# Side chains on a helical face: a minibinder for an ESAT-6-like protein

The binder covered a long, largely hydrophobic surface on the helices of an ESAT-6-like protein from Bacillota, rich in methionine and leucine and edged with charged residues. The binder itself had 73 residues, folded into two helices. All structures and outcomes here were computed rather than measured, and real binding may differ.

Target sequence: MEGILKVTPEELQATAGDFSGKGNTIKGLMDQMMGIVKNLSGSWQGEASATYLRKFQGLQADIDKMNRMIQEHSQDLNTMAEQYKQAENLNMEQGQGLTDSVIS

Starting binder sequence: DLDDLEALIAAFALLAARFGILQARKILELLKEGGADEKIIKEIKEILKKIEKISREVNEIVRERRRERRRRR

Backbone model:
Amino acid sequence: MEGILKVTPEELQATAGDFSGKGNTIKGLMDQMMGIVKNLSGSWQGEASATYLRKFQGLQADIDKMNRMIQEHSQDLNTMAEQYKQAENLNMEQGQGLTDSVIS
Amino acid sequence: DLDDLEALIAAFALLAARFGILQARKILELLKEGGADEKIIKEIKEILKKIEKISREVNEIVRERRRERRRRR
């Protein structure tokens, strides 16, 4: 209508999928780092090492929560995008509505 | 709105990347102070590089979307 390209529902779905994959990759990298740290925990004796391990586990939990938000909102975006596509298809199938109403 | 939802998803991806970077940097600091083997330090550095790359990729998408939204006005 305006002659300017708009971001389509399909493009938003693709980007959300990309962010979903990136979120899962960050989570995996965090888990990998924590595995390395835990394998070294036998070398970290005393209360100081336990304190740092708990802090790292807290950050791991925060990243897991953020990844869950990414996944849940990506699912929501996919659902909304499909609904927009279905509504657009229904409108196109009923495109003769302009003919029935000279001025819409 | 789909655009707002995409922006929210991107925000969480950036936060996750930021926290990963902070954690990796802190782990490197502690490993160096503790005299950890250089092989282990290298493993954490490689993870940090990967998270930094992801952060840049998400930022680029966000910047492109901001340019597209401004052109629509």

Each variant was built on the best design so far and compared with it. Substitutions came in threes, so none could be credited alone. Substituted positions belong to the binder, and the residues they touch belong to the target.

## 1. Positions 12, 16 and 20

The first variant changed Phe12 to Ile, Ala16 to Leu and Gly20 to Ala, all on the first helix. Phe12 had contacted the target's Met69, Ile70 and His73, Ala16 had touched Ile26 and Met66, and Gly20 had only grazed the surface.

The calculation favored this variant, and it was carried forward. Leu16 reached further, adding contacts that included Ile63 and Asn67. Ala20 met Met30, and Ile12 traded His73 for Met66. The larger side chains at 16 and 20 probably filled spare hydrophobic space.

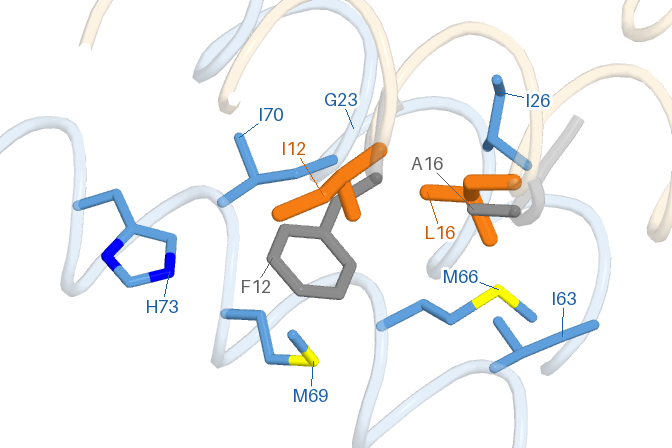
Ala16 to Leu and Phe12 to Ile, with old side chains gray, new ones orange and target residues, including Ile26, Met66 and Ile70, blue. Only one of the repeated predictions is pictured each time, with dashes for its possible hydrogen bonds; a bond that most other predictions lack is treated as absent in the text.

## 2. Positions 30, 36 and 51

Leu30 to Phe came with Ala36 to Val in the loop and Ile51 to Leu on the second helix. Leu30 had rested on the target's Tyr52 and Phe56 and Ile51 on Leu29 and Met30, while Ala36 had no lasting partner.

These substitutions were favored and kept. Phe30 added Trp44, Val36 found Leu40, and Leu51 added Ile26. Each extended the nonpolar packing, a plausible source of the gain.

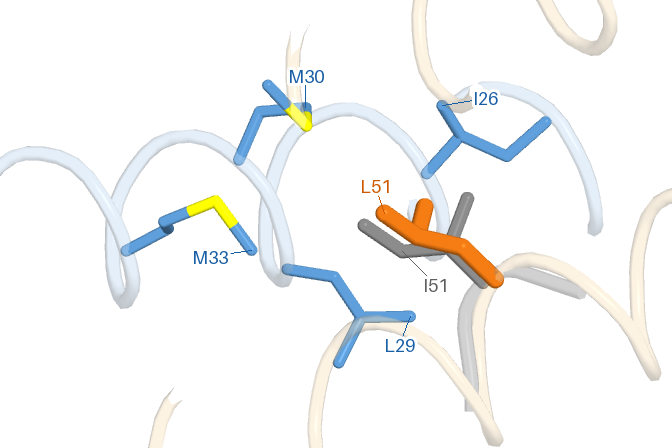
Ile51 to Leu beside target Ile26, Leu29, Met30 and Met33.

## 3. Positions 19, 30 and 50

Next came Phe19 to Asn, Phe30 to Val and Lys50 to Thr. The binder's Phe19 had lain against the target's Leu59, Asp62, Ile63 and Met66, Phe30 against Trp44, Tyr52 and Phe56, and Lys50 against Leu29.

The calculation strongly disfavored the set and gave no reliable placement of the binder. Removing both rings likely left hydrophobic patches poorly covered.

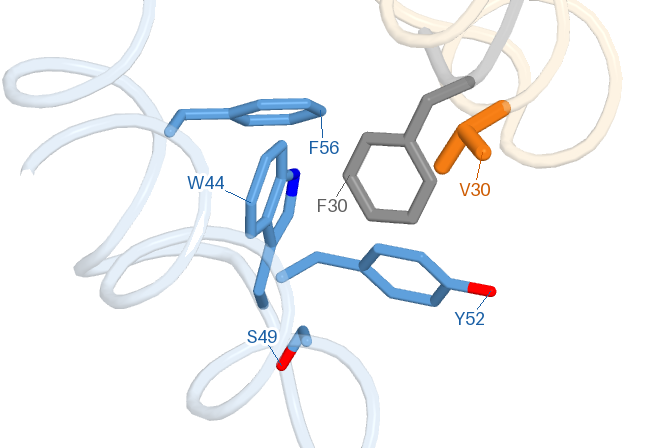
Phe30 to Val, overlaid on the earlier design's pose, near target Trp44, Tyr52 and Phe56.

## 4. Positions 9, 24 and 27

This variant took Ile9 to Val, Ala24 to Tyr and Ile27 to Phe. Ile9 had touched the target's Phe19, His73, Ser74 and Leu77. Both Ala24 and Ile27 had contacted Met33, and Ile27 also Phe56.

It was heavily disfavored. Val9 lost Ser74 and Leu77. The new rings gained contacts, including hydrogen bonds from Tyr24 to the target backbone, but the binder's Ala20 lost Met30 and its Phe30 lost Phe56. The added bulk may have displaced these neighbors.

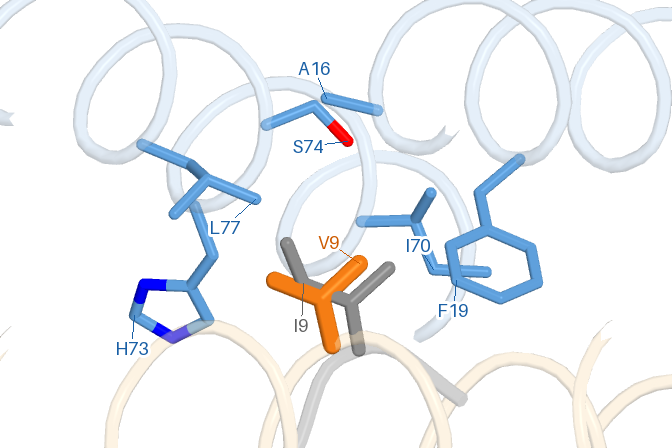
Ile9 to Val among target Phe19, His73, Ser74 and Leu77.

## 5. Positions 27, 57 and 72

Ile27 to Leu was combined with Glu57 to Asp and Arg72 to Asn. Ile27 had sat on the target's Met33 and Phe56, Glu57 had formed a salt bridge with Lys22, and Arg72 had hydrogen-bonded to the Lys6 backbone.

The calculation was indifferent, so the best design so far stood. Leu27 kept its partners and added Val37, Asp57 retained the salt bridge, and Asn72 preserved the hydrogen bond. The essential chemistry apparently survived.

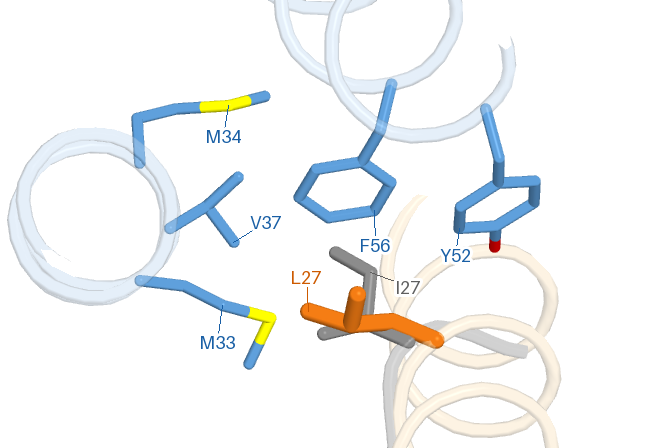
Ile27 to Leu near target Met33, Val37, Tyr52 and Phe56.

## 6. Positions 2, 43 and 57

The substitutions were Leu2 to Lys, Glu43 to Asp and Glu57 to Gln. Leu2 had nestled among the target's Leu12, Met80, Ala81 and Tyr84, Glu43 had touched Ile36, and Glu57 had paired with Lys22.

Together they were strongly disfavored. Lys2 kept only Leu12, Asp43 hardly reached Ile36, and Gln57 replaced the salt bridge with a hydrogen bond. A charge probably suited the nonpolar site around position 2 poorly.

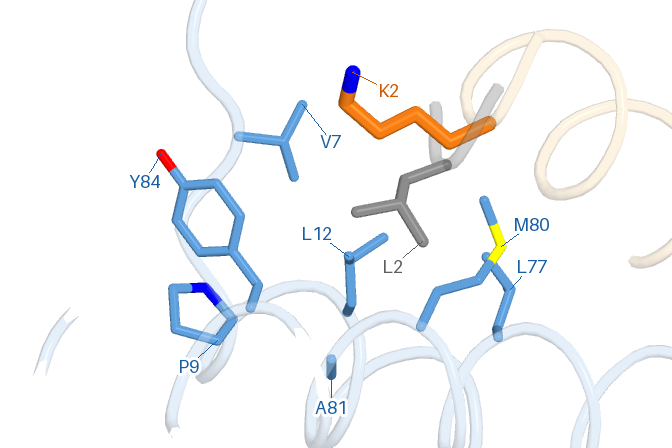
Leu2 to Lys beside target Leu12, Met80, Ala81 and Tyr84.

## 7. Positions 12, 13 and 30

Ile12 to Lys, Ala13 to Pro and Phe30 to Trp followed. Ile12 had covered the target's Met66, Met69 and Ile70, Ala13 had touched Phe19, and Phe30 had occupied the aromatic cluster of Trp44, Tyr52 and Phe56.

The calculation disfavored this by a wide margin. Lys12 left the methionines, and Trp30 exchanged Trp44 for Lys55 and Leu59. Proline, which cannot donate a backbone hydrogen bond, may also have distorted the helix, as the binder's Leu2 lost much of its packing.

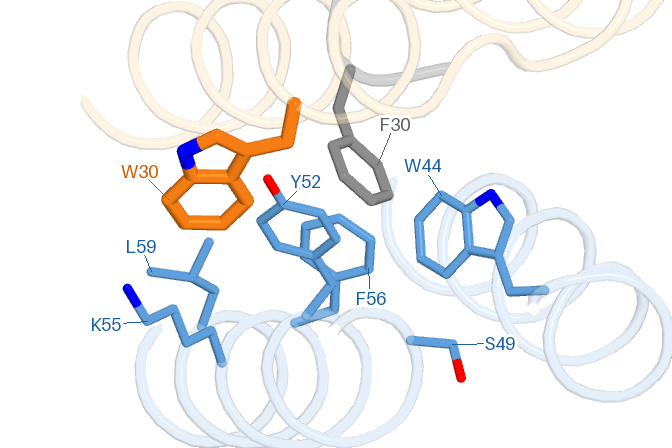
Phe30 to Trp among target Trp44, Tyr52, Lys55, Phe56 and Leu59.

## 8. Positions 19, 20 and 40

This variant changed Phe19 to Tyr, Ala20 to Ile and Ile40 to Val. The binder's Phe19 had spanned the target's Leu59, Asp62, Ile63 and Met66, Ala20 had touched Met30, and Ile40 had met Leu40.

The combination was disfavored. Tyr19 hydrogen-bonded to Asp62 but lost Met66, and Val40 kept its partner. Ile20 added Ile26 and Ile63 while the binder's Leu16 and Leu51 shed contacts, suggesting crowding.

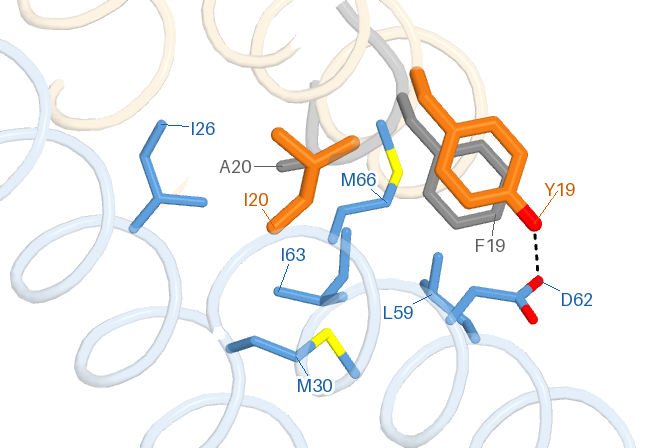
Phe19 to Tyr and Ala20 to Ile near target Met30, Asp62, Ile63 and Met66.

## 9. Positions 16, 50 and 72

Leu16 to Met was joined by Lys50 to Gln and Arg72 to Leu. Leu16 had contacted the target's Ile26, Ile63, Met66 and Asn67, Lys50 had touched Leu29, and Arg72 had reached Lys6.

The result was neither favored nor disfavored, and nothing was kept. Met16 held Ile26, Met66 and Asn67, Gln50 stayed on Leu29, and Leu72 moved to Val7. Methionine seemed an adequate hydrophobic stand-in for leucine.

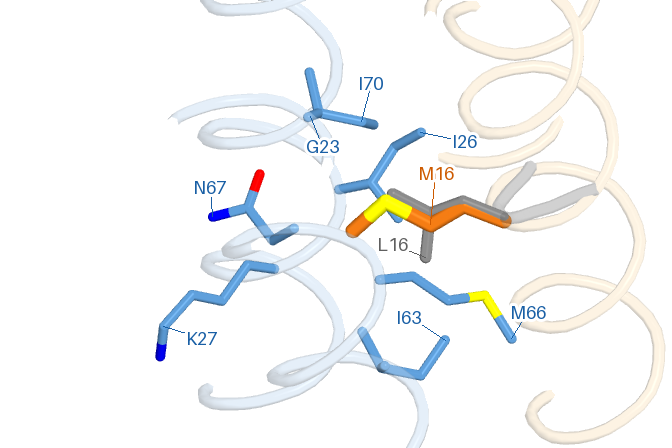
Leu16 to Met among target Gly23, Ile26, Lys27, Met66 and Asn67.

## 10. Positions 5, 16 and 51

Here the changes were Leu5 to Lys, Leu16 to Gln and Leu51 to Ile. Leu5 had rested on the target's His73, Asp76 and Leu77, Leu16 between Ile26 and Met66, and Leu51 on Ile26, Leu29 and Met30.

The variant was sharply disfavored, with no dependable model of the complex. Isoleucine had occupied position 51 before, so burying polar groups at 5 and 16 was the likelier problem.

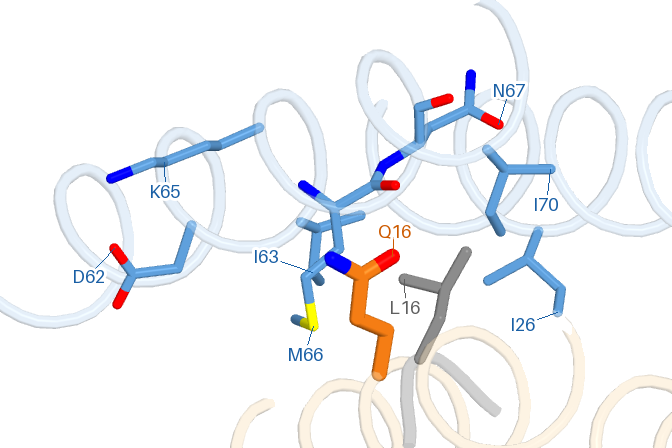
Leu16 to Gln, superimposed on the earlier design's pose, near target Ile26, Ile63 and Met66.

## 11. Positions 20, 30 and 57

Ala20 to Asn, Phe30 to Gln and Glu57 to Ser were made together. The old residues had engaged the target's Met30, aromatic cluster and Lys22, respectively.

The calculation strongly disfavored them and could not place the binder with confidence. Amides facing nonpolar sites and the removal of the negative charge opposite Lys22 could all have contributed.

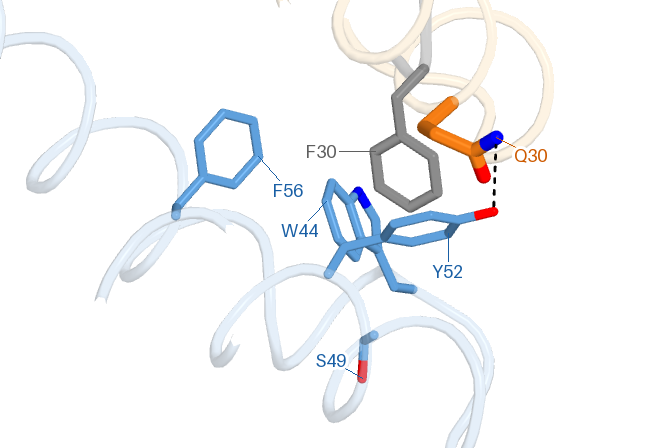
Phe30 to Gln near target Trp44, Ser49, Tyr52 and Phe56.

## 12. Positions 1, 26 and 34

This set comprised Asp1 to Ser, Lys26 to Glu and Gly34 to Lys. Asp1 had only brushed the target's Met80 and Lys26 its Phe56, while Gly34 had no consistent contact.

Favored by the calculation, it became the best design so far. Glu26 formed a salt bridge with Lys55 and packed against Phe56. Lys34 lay on Trp44 and hydrogen-bonded to Ser49, while Ser1 remained marginal. The gain plausibly came from complementary polar groups bordering the aromatic cluster.

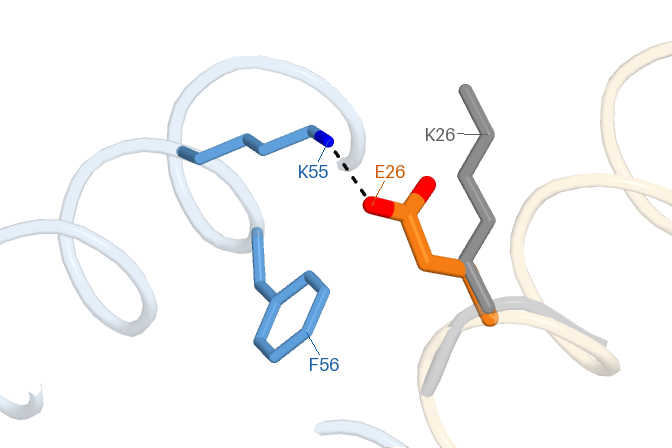
Lys26 to Glu beside target Lys55 and Phe56.

## 13. Positions 6, 8 and 26

Glu6 to Ala accompanied Leu8 to Val and Glu26 to Leu. Glu6 had touched the target's Leu12 and Thr15, Leu8 had met His73, and Glu26 had paired with Lys55.

The calculation showed no real preference, and the variant was not adopted. All the new side chains made only glancing contact, although the binder's Leu2, Leu16 and Gln23 gained partners. Either those gains compensated or the lost contacts, salt bridge included, mattered little.

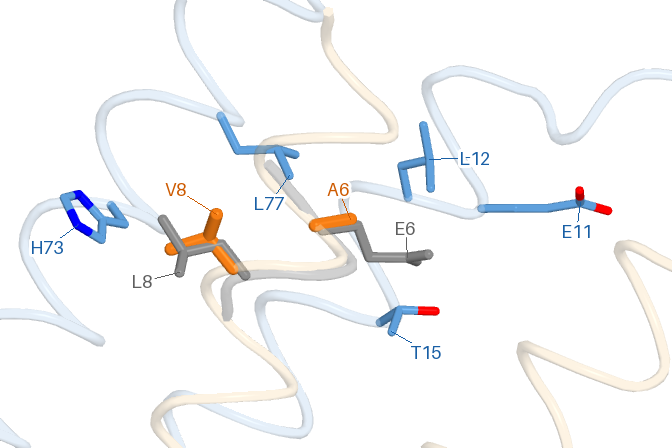
Glu6 to Ala and Leu8 to Val near target Leu12, Thr15 and His73.

## 14. Positions 13, 72 and 73

The substitutions were Ala13 to His, Arg72 to Ile and Arg73 to Lys. Ala13 had touched the target's Phe19 and Arg72 its Lys6, while Arg73 had no stable partner.

This variant was disfavored. His13 added Lys22, Ile70 and hydrogen bonds to the target backbone, while neither Ile72 nor Lys73 held a contact. The binder's Val58 lost the target's Phe19, so histidine may have crowded that site.

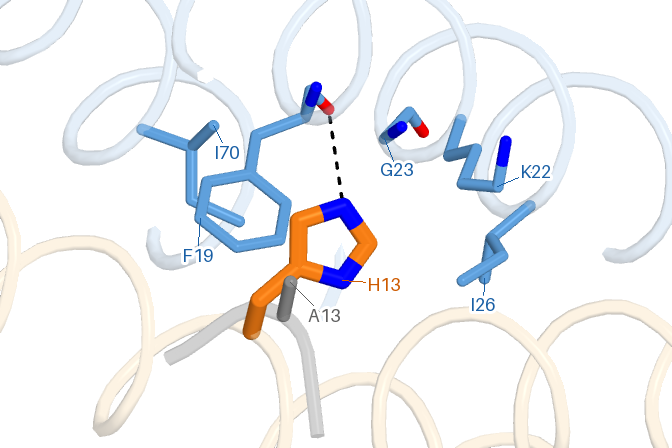
Ala13 to His among target Phe19, Lys22, Gly23 and Ile70.

## 15. Positions 2, 26 and 30

Leu2 to Asp, Glu26 to Asn and Phe30 to Lys came next. Leu2 had contacted the target's Leu12, Leu77, Met80 and Ala81, Glu26 had engaged Lys55 and Phe56, and Phe30 had filled the aromatic cluster.

The calculation disfavored them heavily. Asp2 retained only Leu12, Lys30 only Tyr52, and Asn26 nothing steady. Charges in place of hydrophobic side chains likely loosened both ends of the first helix.

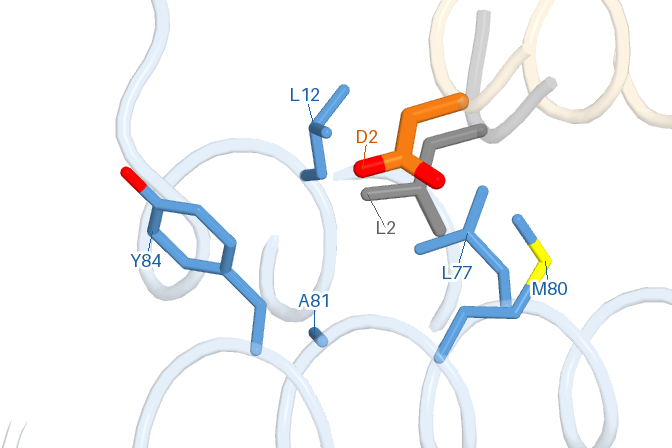
Leu2 to Asp beside target Leu12, Leu77, Met80 and Ala81.

## 16. Positions 5, 13 and 20

This variant carried Leu5 to Tyr, Ala13 to Gln and Ala20 to Trp. Leu5 had lain on the target's His73, Asp76 and Leu77, Ala13 on Phe19, and Ala20 on Met30.

It was strongly disfavored. Tyr5 traded His73 for Met80, Gln13 merely skimmed the surface, and Trp20 left Met30 for Leu59 and Ile63. The larger side chains probably kept the helix from seating closely.

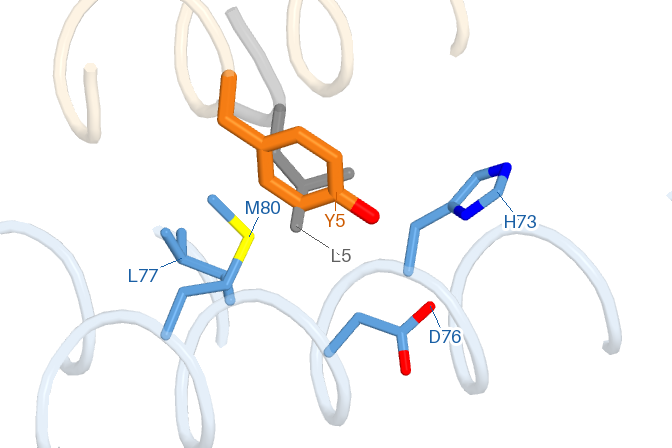
Leu5 to Tyr near target His73, Asp76, Leu77 and Met80.

## 17. Positions 5, 30 and 50

Leu5 to Ile was paired with Phe30 to Leu and Lys50 to His. Leu5 had touched the target's His73, Asp76 and Leu77, Phe30 the aromatic cluster, and Lys50 Leu29.

The calculation disfavored the change. Ile5 swapped Asp76 for Met80, while Leu30 and His50 kept the same partners. The contacts did not explain the result.

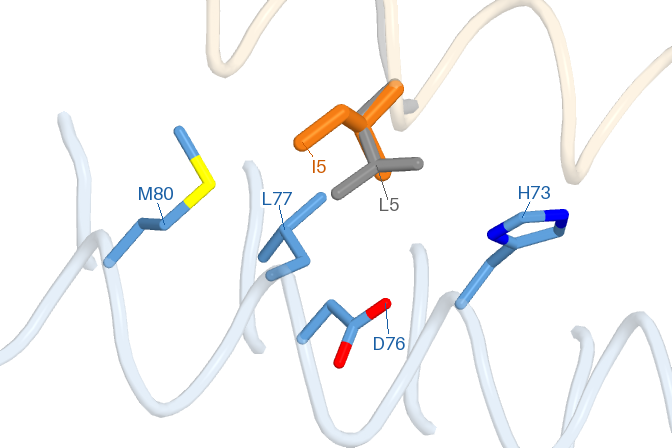
Leu5 to Ile near target His73, Asp76, Leu77 and Met80.

## The resulting design

The best design overall was variant 12, which also carried the substitutions of variants 1 and 2. The calculation strongly favored it over the start and modelled its interface with confidence.

Final binder sequence: SLDDLEALIAAIALLLARFAILQAREILEFLKEKGVDEKIIKEIKEILKKLEKISREVNEIVRERRRERRRRR

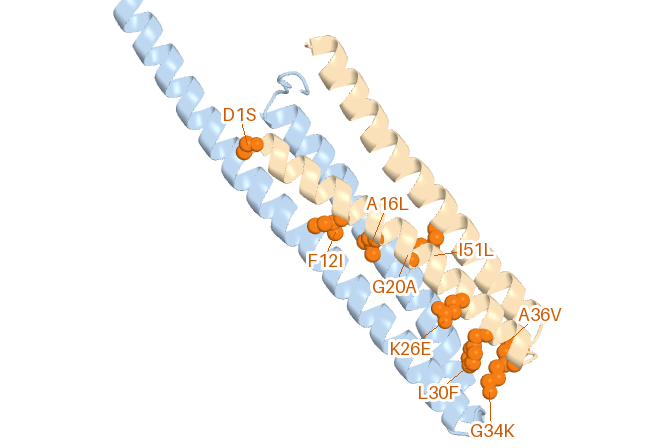
The final complex, with the target pale blue, the binder pale orange and side chains differing from the start as orange spheres.

## What the predictions favored against this target

The predictions favored a continuous hydrophobic stripe along the binder's first helix. Leu2, Leu5 and Ile9 covered the region around the target's Leu77, while Ile12, leucine or methionine at 16, and Phe19 surrounded its Met66. Isoleucine or leucine at 27 met the target's Met33, and Phe30 occupied its aromatic cluster. The binder's Val36 and Leu51 extended the packing to the target's Leu40 and Ile26.

At the edges, favored designs had an acidic residue at 57 facing the target's Lys22. The best also placed Lys34 by the target's Ser49 and Glu26 by its Lys55, although that salt bridge appeared dispensable. Binder positions 50 and 72 tolerated some variation.

The predictions argued against polar or charged residues at binder positions 2, 5, 12, 16, 19 and 30, proline within the helix, and enlarging the alanines at 13, 20 and 24. These inferences all rested on grouped substitutions, but added contacts repeatedly failed to help when neighboring side chains lost theirs.